# Mutating a nanobody against a Synergistales ThiamineS protein

The target is a ThiamineS protein from Synergistales: MYVWVTVRLKGQLCWYDKERRRELTLEATSLTVRTILQKLGIPESELYMATVDGAKTSLDQPLKDGATVELLPAIGGG

The starting binder is a 125-residue nanobody: DVQLVESGGGLVQPGGSLRLSCAASGRTSGIALSGWFRQAPGKEREFVVAISGGGNTYDAVSLEGRFTISRDNAKNTVYLQINSLRPEDTAVYYCASTDIIIAPSIQRADSYDYWGQGTLVTVSS

The site centres on a target strand, E23 to A28, and a helix carrying T35, K39 and L40. Target Y2 and W4 lie nearby, as does a charged loop containing D17, K18, E19 and R21. The binder's CDR3 pairs with the strand through backbone hydrogen bonds and reaches the helix, while CDR2 meets target Y2.

Numbering runs sequentially along each chain, without an antibody scheme. All structures here are computed models, and the binding outcomes drawn from them are predictions, not measurements.

## G54W + I102Y

In CDR2, G54 only grazes target Y2, while I102 in CDR3 lies against target L24, L26 and K39. With both made aromatic, predicted binding is reduced.

W54 meets target Y2 and E27. Y102 trades target L26 for L40 and hydrogen-bonds to D17, while binder I100 loses its contact with target A28 and its backbone hydrogen bond to K39. The tyrosine may displace CDR3, though either mutation could be responsible.

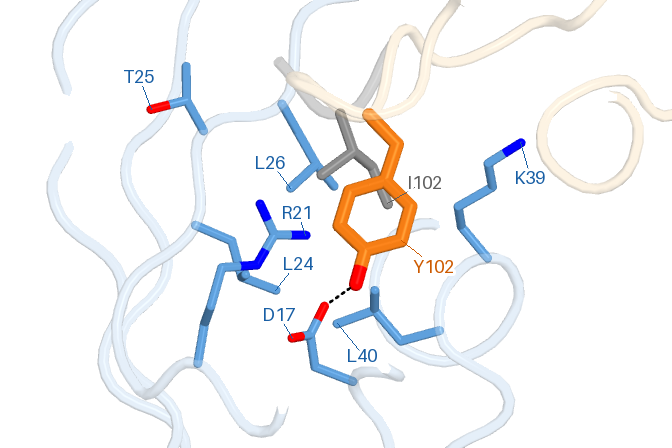
I102Y near target D17, L24, L26, K39 and L40, with the old side chain gray, the new one orange and target residues blue. Dashes in these pictures mark polar contacts in a single prediction; the text counts only contacts that most of the models share.

## G53D

G53 in CDR2 makes a backbone hydrogen bond to target Y2. Aspartate leaves predicted binding unchanged and is not kept. The bond survives, D53 touches target Y2 and T29, and binder A32 gains a backbone bond to Y2, all without evident benefit.

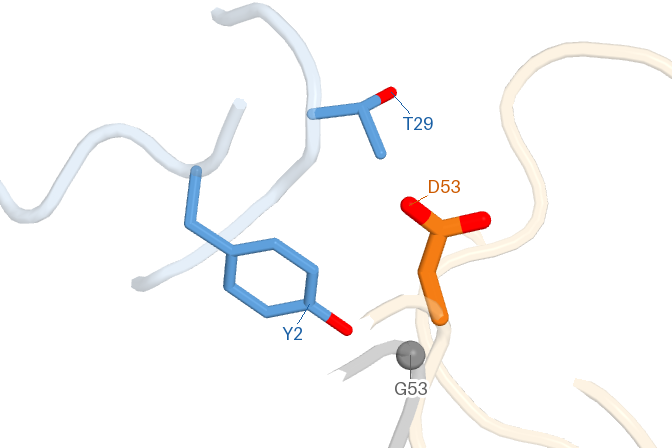
G53D beside target Y2 and T29.

## S105D

S105 in CDR3 sits just within reach of target R21. The aspartate variant is predicted to bind more tightly and becomes the working design.

D105 forms a salt bridge with R21. That pairing apparently outweighs its proximity to the like-charged target D17 and some loosening along the strand, including loss of the backbone bond between binder A103 and target T25.

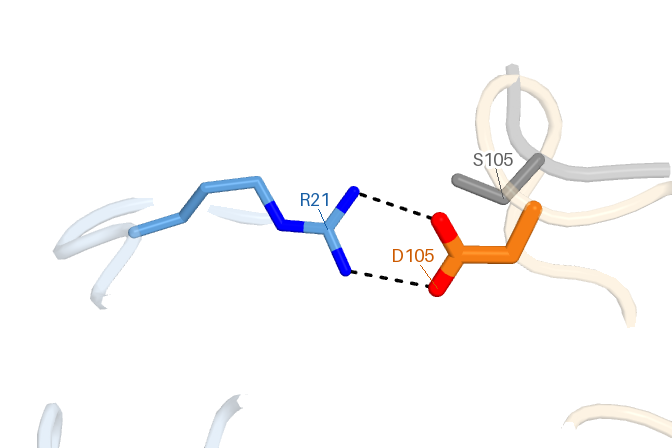
S105D beside target R21.

## G54D + P104E

Binder G54 and P104 make only glancing contact with target Y2 and R21, respectively. The double mutant scores above the working design, and both mutations are carried forward.

E104 rests against target L24 and hydrogen-bonds to the side chain and backbone of T25, and binder A103 regains its backbone bond to T25. D54 meets target Y2, though near the acidic E27. Replacing proline plausibly lets CDR3 pair better with the strand, but neither mutation is tested alone.

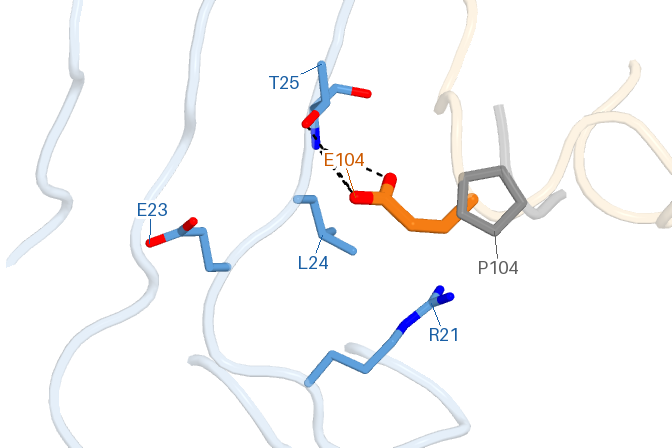
P104E with target R21, E23, L24 and T25.

## I101H + D110M

In CDR3, I101 lies against target E27 and pairs with its backbone, while D110 forms a salt bridge with target K18. Predicted binding is reduced when both are replaced.

H101 keeps the backbone pairing, adds a hydrogen bond to E27 and reaches target W4. M110 gives up the salt bridge, however, and binder A32 and G53 lose their bonds to target Y2. This variant alone cannot show which change matters.

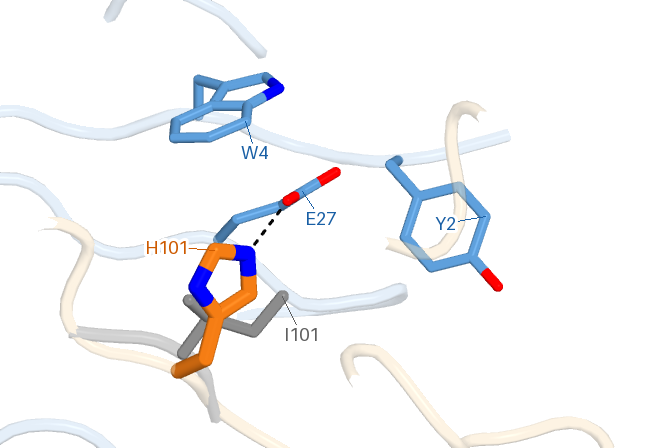
I101H among target Y2, W4 and E27.

## I31L + S52H

Binder I31 in CDR1 and S52 in CDR2 both skim target Y2. Together these mutations improve predicted binding, and both join the working design.

Binder L31 remains peripheral, whereas H52 settles against target Y2 and E27 and hydrogen-bonds to the glutamate. A ring that can both pack and donate a hydrogen bond suits this spot, making histidine the likelier contributor. Binder A32 and G53 again lose their bonds to Y2, so those appear dispensable.

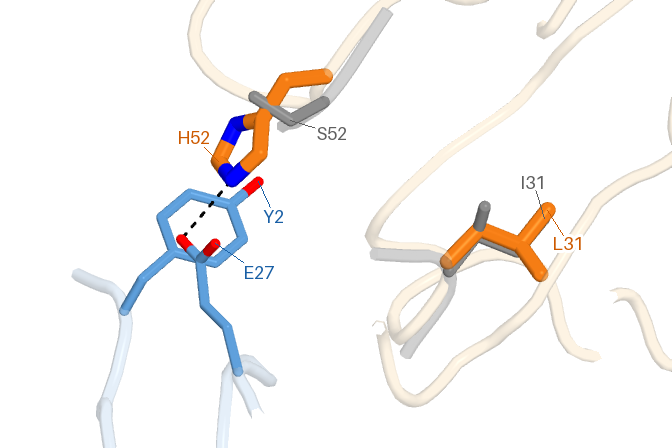
S52H and I31L with target Y2 and E27.

## T98W

T98, near the start of CDR3, hydrogen-bonds to target K39. The tryptophan variant is predicted to bind more weakly. W98 still touches the lysine but loses the hydrogen bond, suggesting that a small polar group serves better here than a bulky ring.

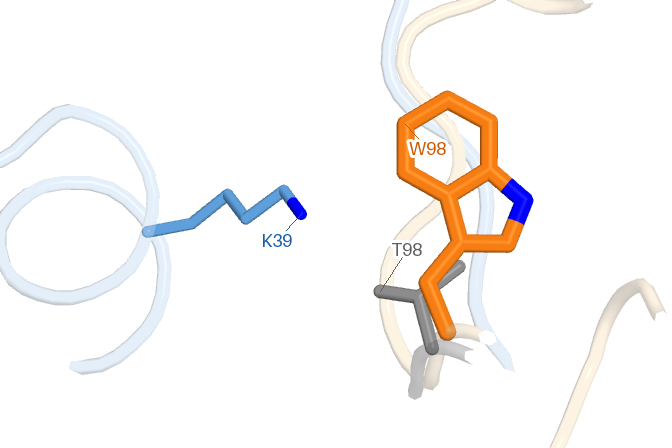
T98W beside target K39.

## R108Q

R108 in CDR3 forms a salt bridge with target E19 but also sits near the positive K18. With glutamine, predicted binding is unchanged, and arginine stays. Q108 has no lasting target contact, so removing an attraction and a repulsion together may roughly cancel.

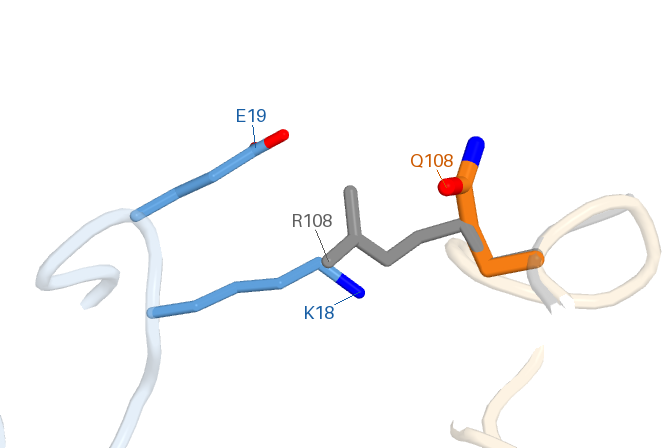
R108Q near target K18 and E19.

## I101V + D110F

Binder I101 contacts target E27 through both backbone and packing, and binder D110 lies against target K18 in a salt bridge. This variant scores level with the working design and is set aside.

V101 retains only the backbone bond, and F110 touches K18 without pairing charges. The salt bridge therefore looks optional, which casts suspicion on histidine in I101H + D110M.

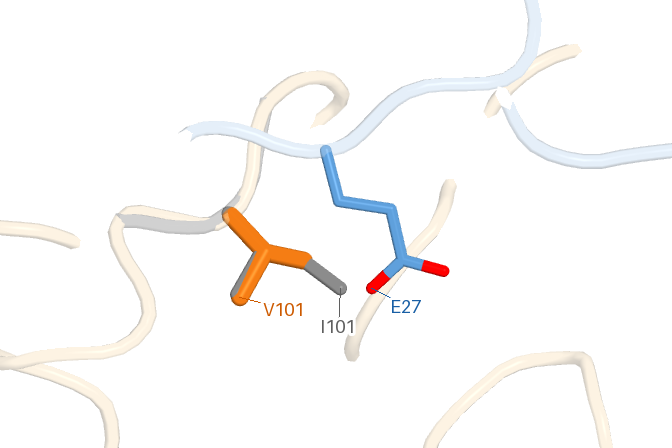
I101V beside target E27.

## D113S

D113, late in CDR3, forms a salt bridge with target K39. Serine makes no appreciable difference to predicted binding and is not adopted. S113 scarcely reaches the lysine, while binder I102 gains contact with target L40. Perhaps K39 has enough other partners to spare this one.

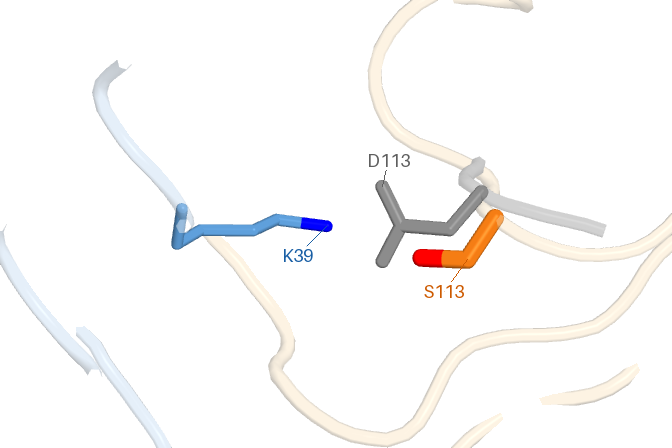
D113S near target K39.

## G30P + A103R

G30 in CDR1 brushes target T29, and A103 in CDR3 sits against target T25, bonded backbone to backbone. Predicted binding is unchanged, so neither mutation is kept.

P30 makes no persistent contact. R103 keeps the backbone bond, reaches target W4 and forms a salt bridge with E27, while binder I100 loses target A28. The contacts do not clearly explain why the additions bring nothing.

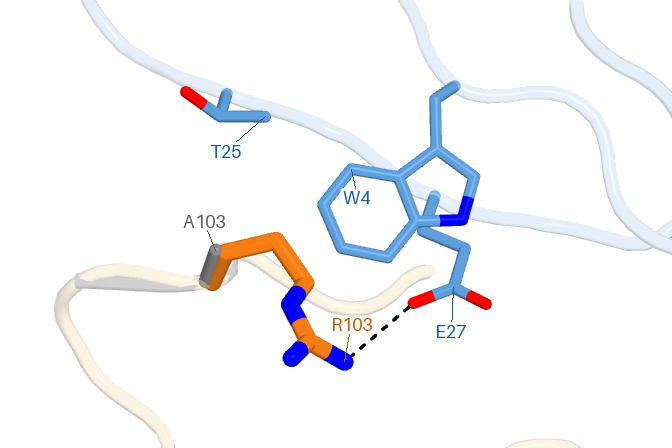
A103R with target W4, T25 and E27.

## I100V + D110S

Binder I100 nestles between strand and helix, against target L26, A28, L31, T35 and K39, while binder D110 pairs with target K18. The variant scores about the same as the working design, which stays in place.

V100 loses A28 and T35 but keeps the other contacts and the backbone bond to K39. S110 lets go of the target. A smaller branched side chain seems adequate at 100, and the K18 bridge again looks expendable.

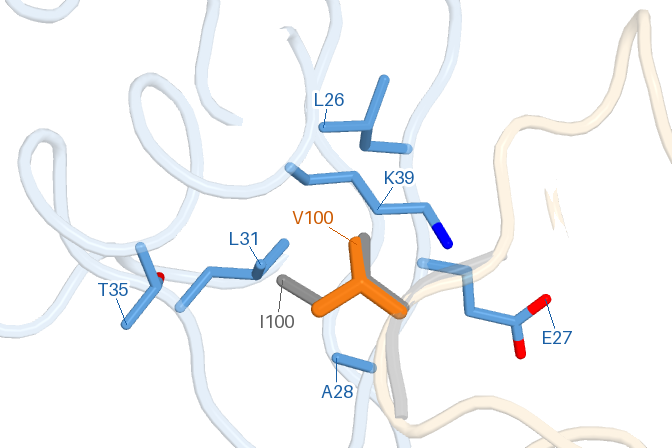
I100V among target L26, A28, L31, T35 and K39.

## I100M + D113G

Binder I100 occupies that largely hydrophobic patch, and D113 pairs with target K39. This combination scores below the working design.

M100 keeps the isoleucine's contacts and adds target I36, while G113 loses touch with the target. Since serine was tolerated at 113, the missing salt bridge is an unlikely sole cause. Methionine may cost more to immobilize, or glycine may loosen the loop.

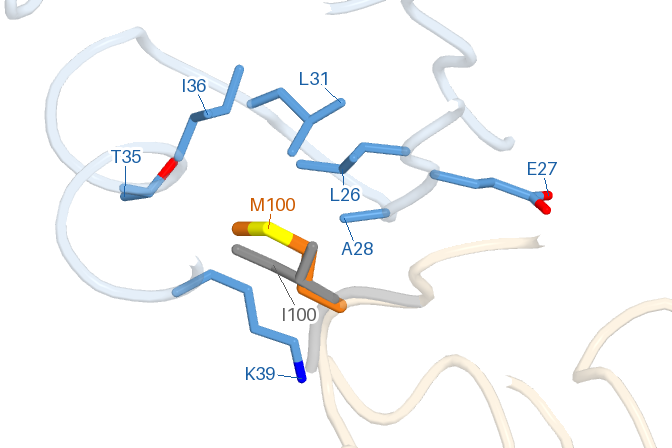
I100M among target L26, A28, L31, T35, I36 and K39.

## I100V + I101R

These mutations alter CDR3 neighbours, I100 in the hydrophobic patch and I101 against target E27. The resulting nanobody is predicted to bind more weakly.

V100 loses target T35. R101 keeps the backbone bond, gains a salt bridge with E27 and touches target W4. Valine at 100 was tolerated in another pair, so arginine is the likelier cause. As with histidine, extra polar contacts may not make up for losing a β-branched residue that favors strand geometry.

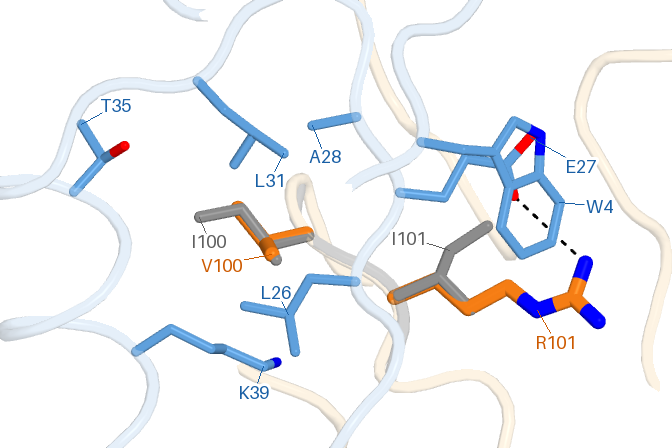
I100V and I101R with target W4, L26, E27, L31 and K39.

## G53S + D54P

In the working design, CDR2 residues G53 and D54 have only slight contact with target Y2. Replacing both sharply reduces predicted binding.

Both new residues lie against Y2, but binder H52, I100 and E104 lose packing with target E27, A28 and T25, respectively. Removing a glycine and adding a proline may force the turn into a shape that disturbs the wider interface.

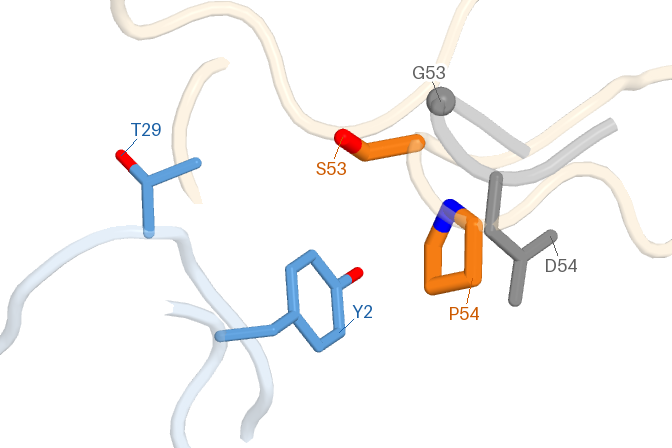
G53S and D54P near target Y2 and T29.

## H52D

Binder H52 rests against target Y2 and E27 and hydrogen-bonds to the latter. The aspartate variant scores below the working design. D52 loses those contacts and puts a negative charge beside E27, probably adding repulsion. This supports the idea that histidine contributed to the gain from I31L + S52H.

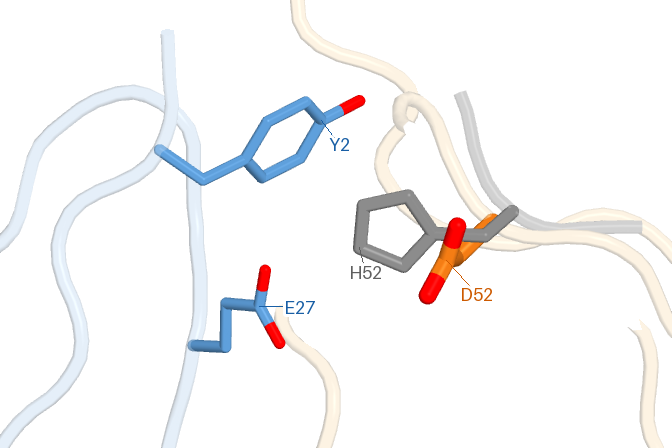
H52D beside target Y2 and E27.

## I31L + S52H + G54D + P104E + S105D

The best design carries these five mutations. It scores far above the starting nanobody, and its interface is modelled with confidence.

Its sequence is: DVQLVESGGGLVQPGGSLRLSCAASGRTSGLALSGWFRQAPGKEREFVVAIHGDGNTYDAVSLEGRFTISRDNAKNTVYLQINSLRPEDTAVYYCASTDIIIAEDIQRADSYDYWGQGTLVTVSS

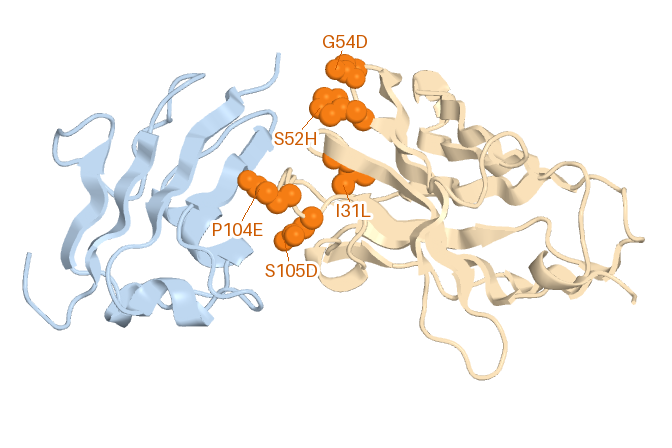
The final complex, with the target pale blue, the binder pale orange and side chains that differ from the start as orange spheres.

## What this target wants from a binder

The predictions favor a CDR3 that pairs with the target strand, binder 101 with E27 and binder 103 with T25. They prefer branched hydrophobic residues along this stretch: isoleucine at 100 to 102, with valine tolerated at 100 or 101. Binder T98 supplies a small hydrogen-bonding partner for target K39.

Around that core, they favor aspartate at 105 facing target R21 and histidine at 52 against target Y2 and E27. Glutamate at 104, bonded to target T25, is favored in combination with D54. The salt bridges from binder 108, 110 and 113 each appear replaceable.

The models argue against tryptophan at 98, aspartate at 52 and, most strongly, serine with proline at 53 and 54. Histidine or arginine at 101, methionine at 100 and tyrosine at 102 are also suspect, though each appears only alongside another mutation. Added contacts alone do not reliably improve predicted binding, and the favored ones seem to be those the loops can make without strain.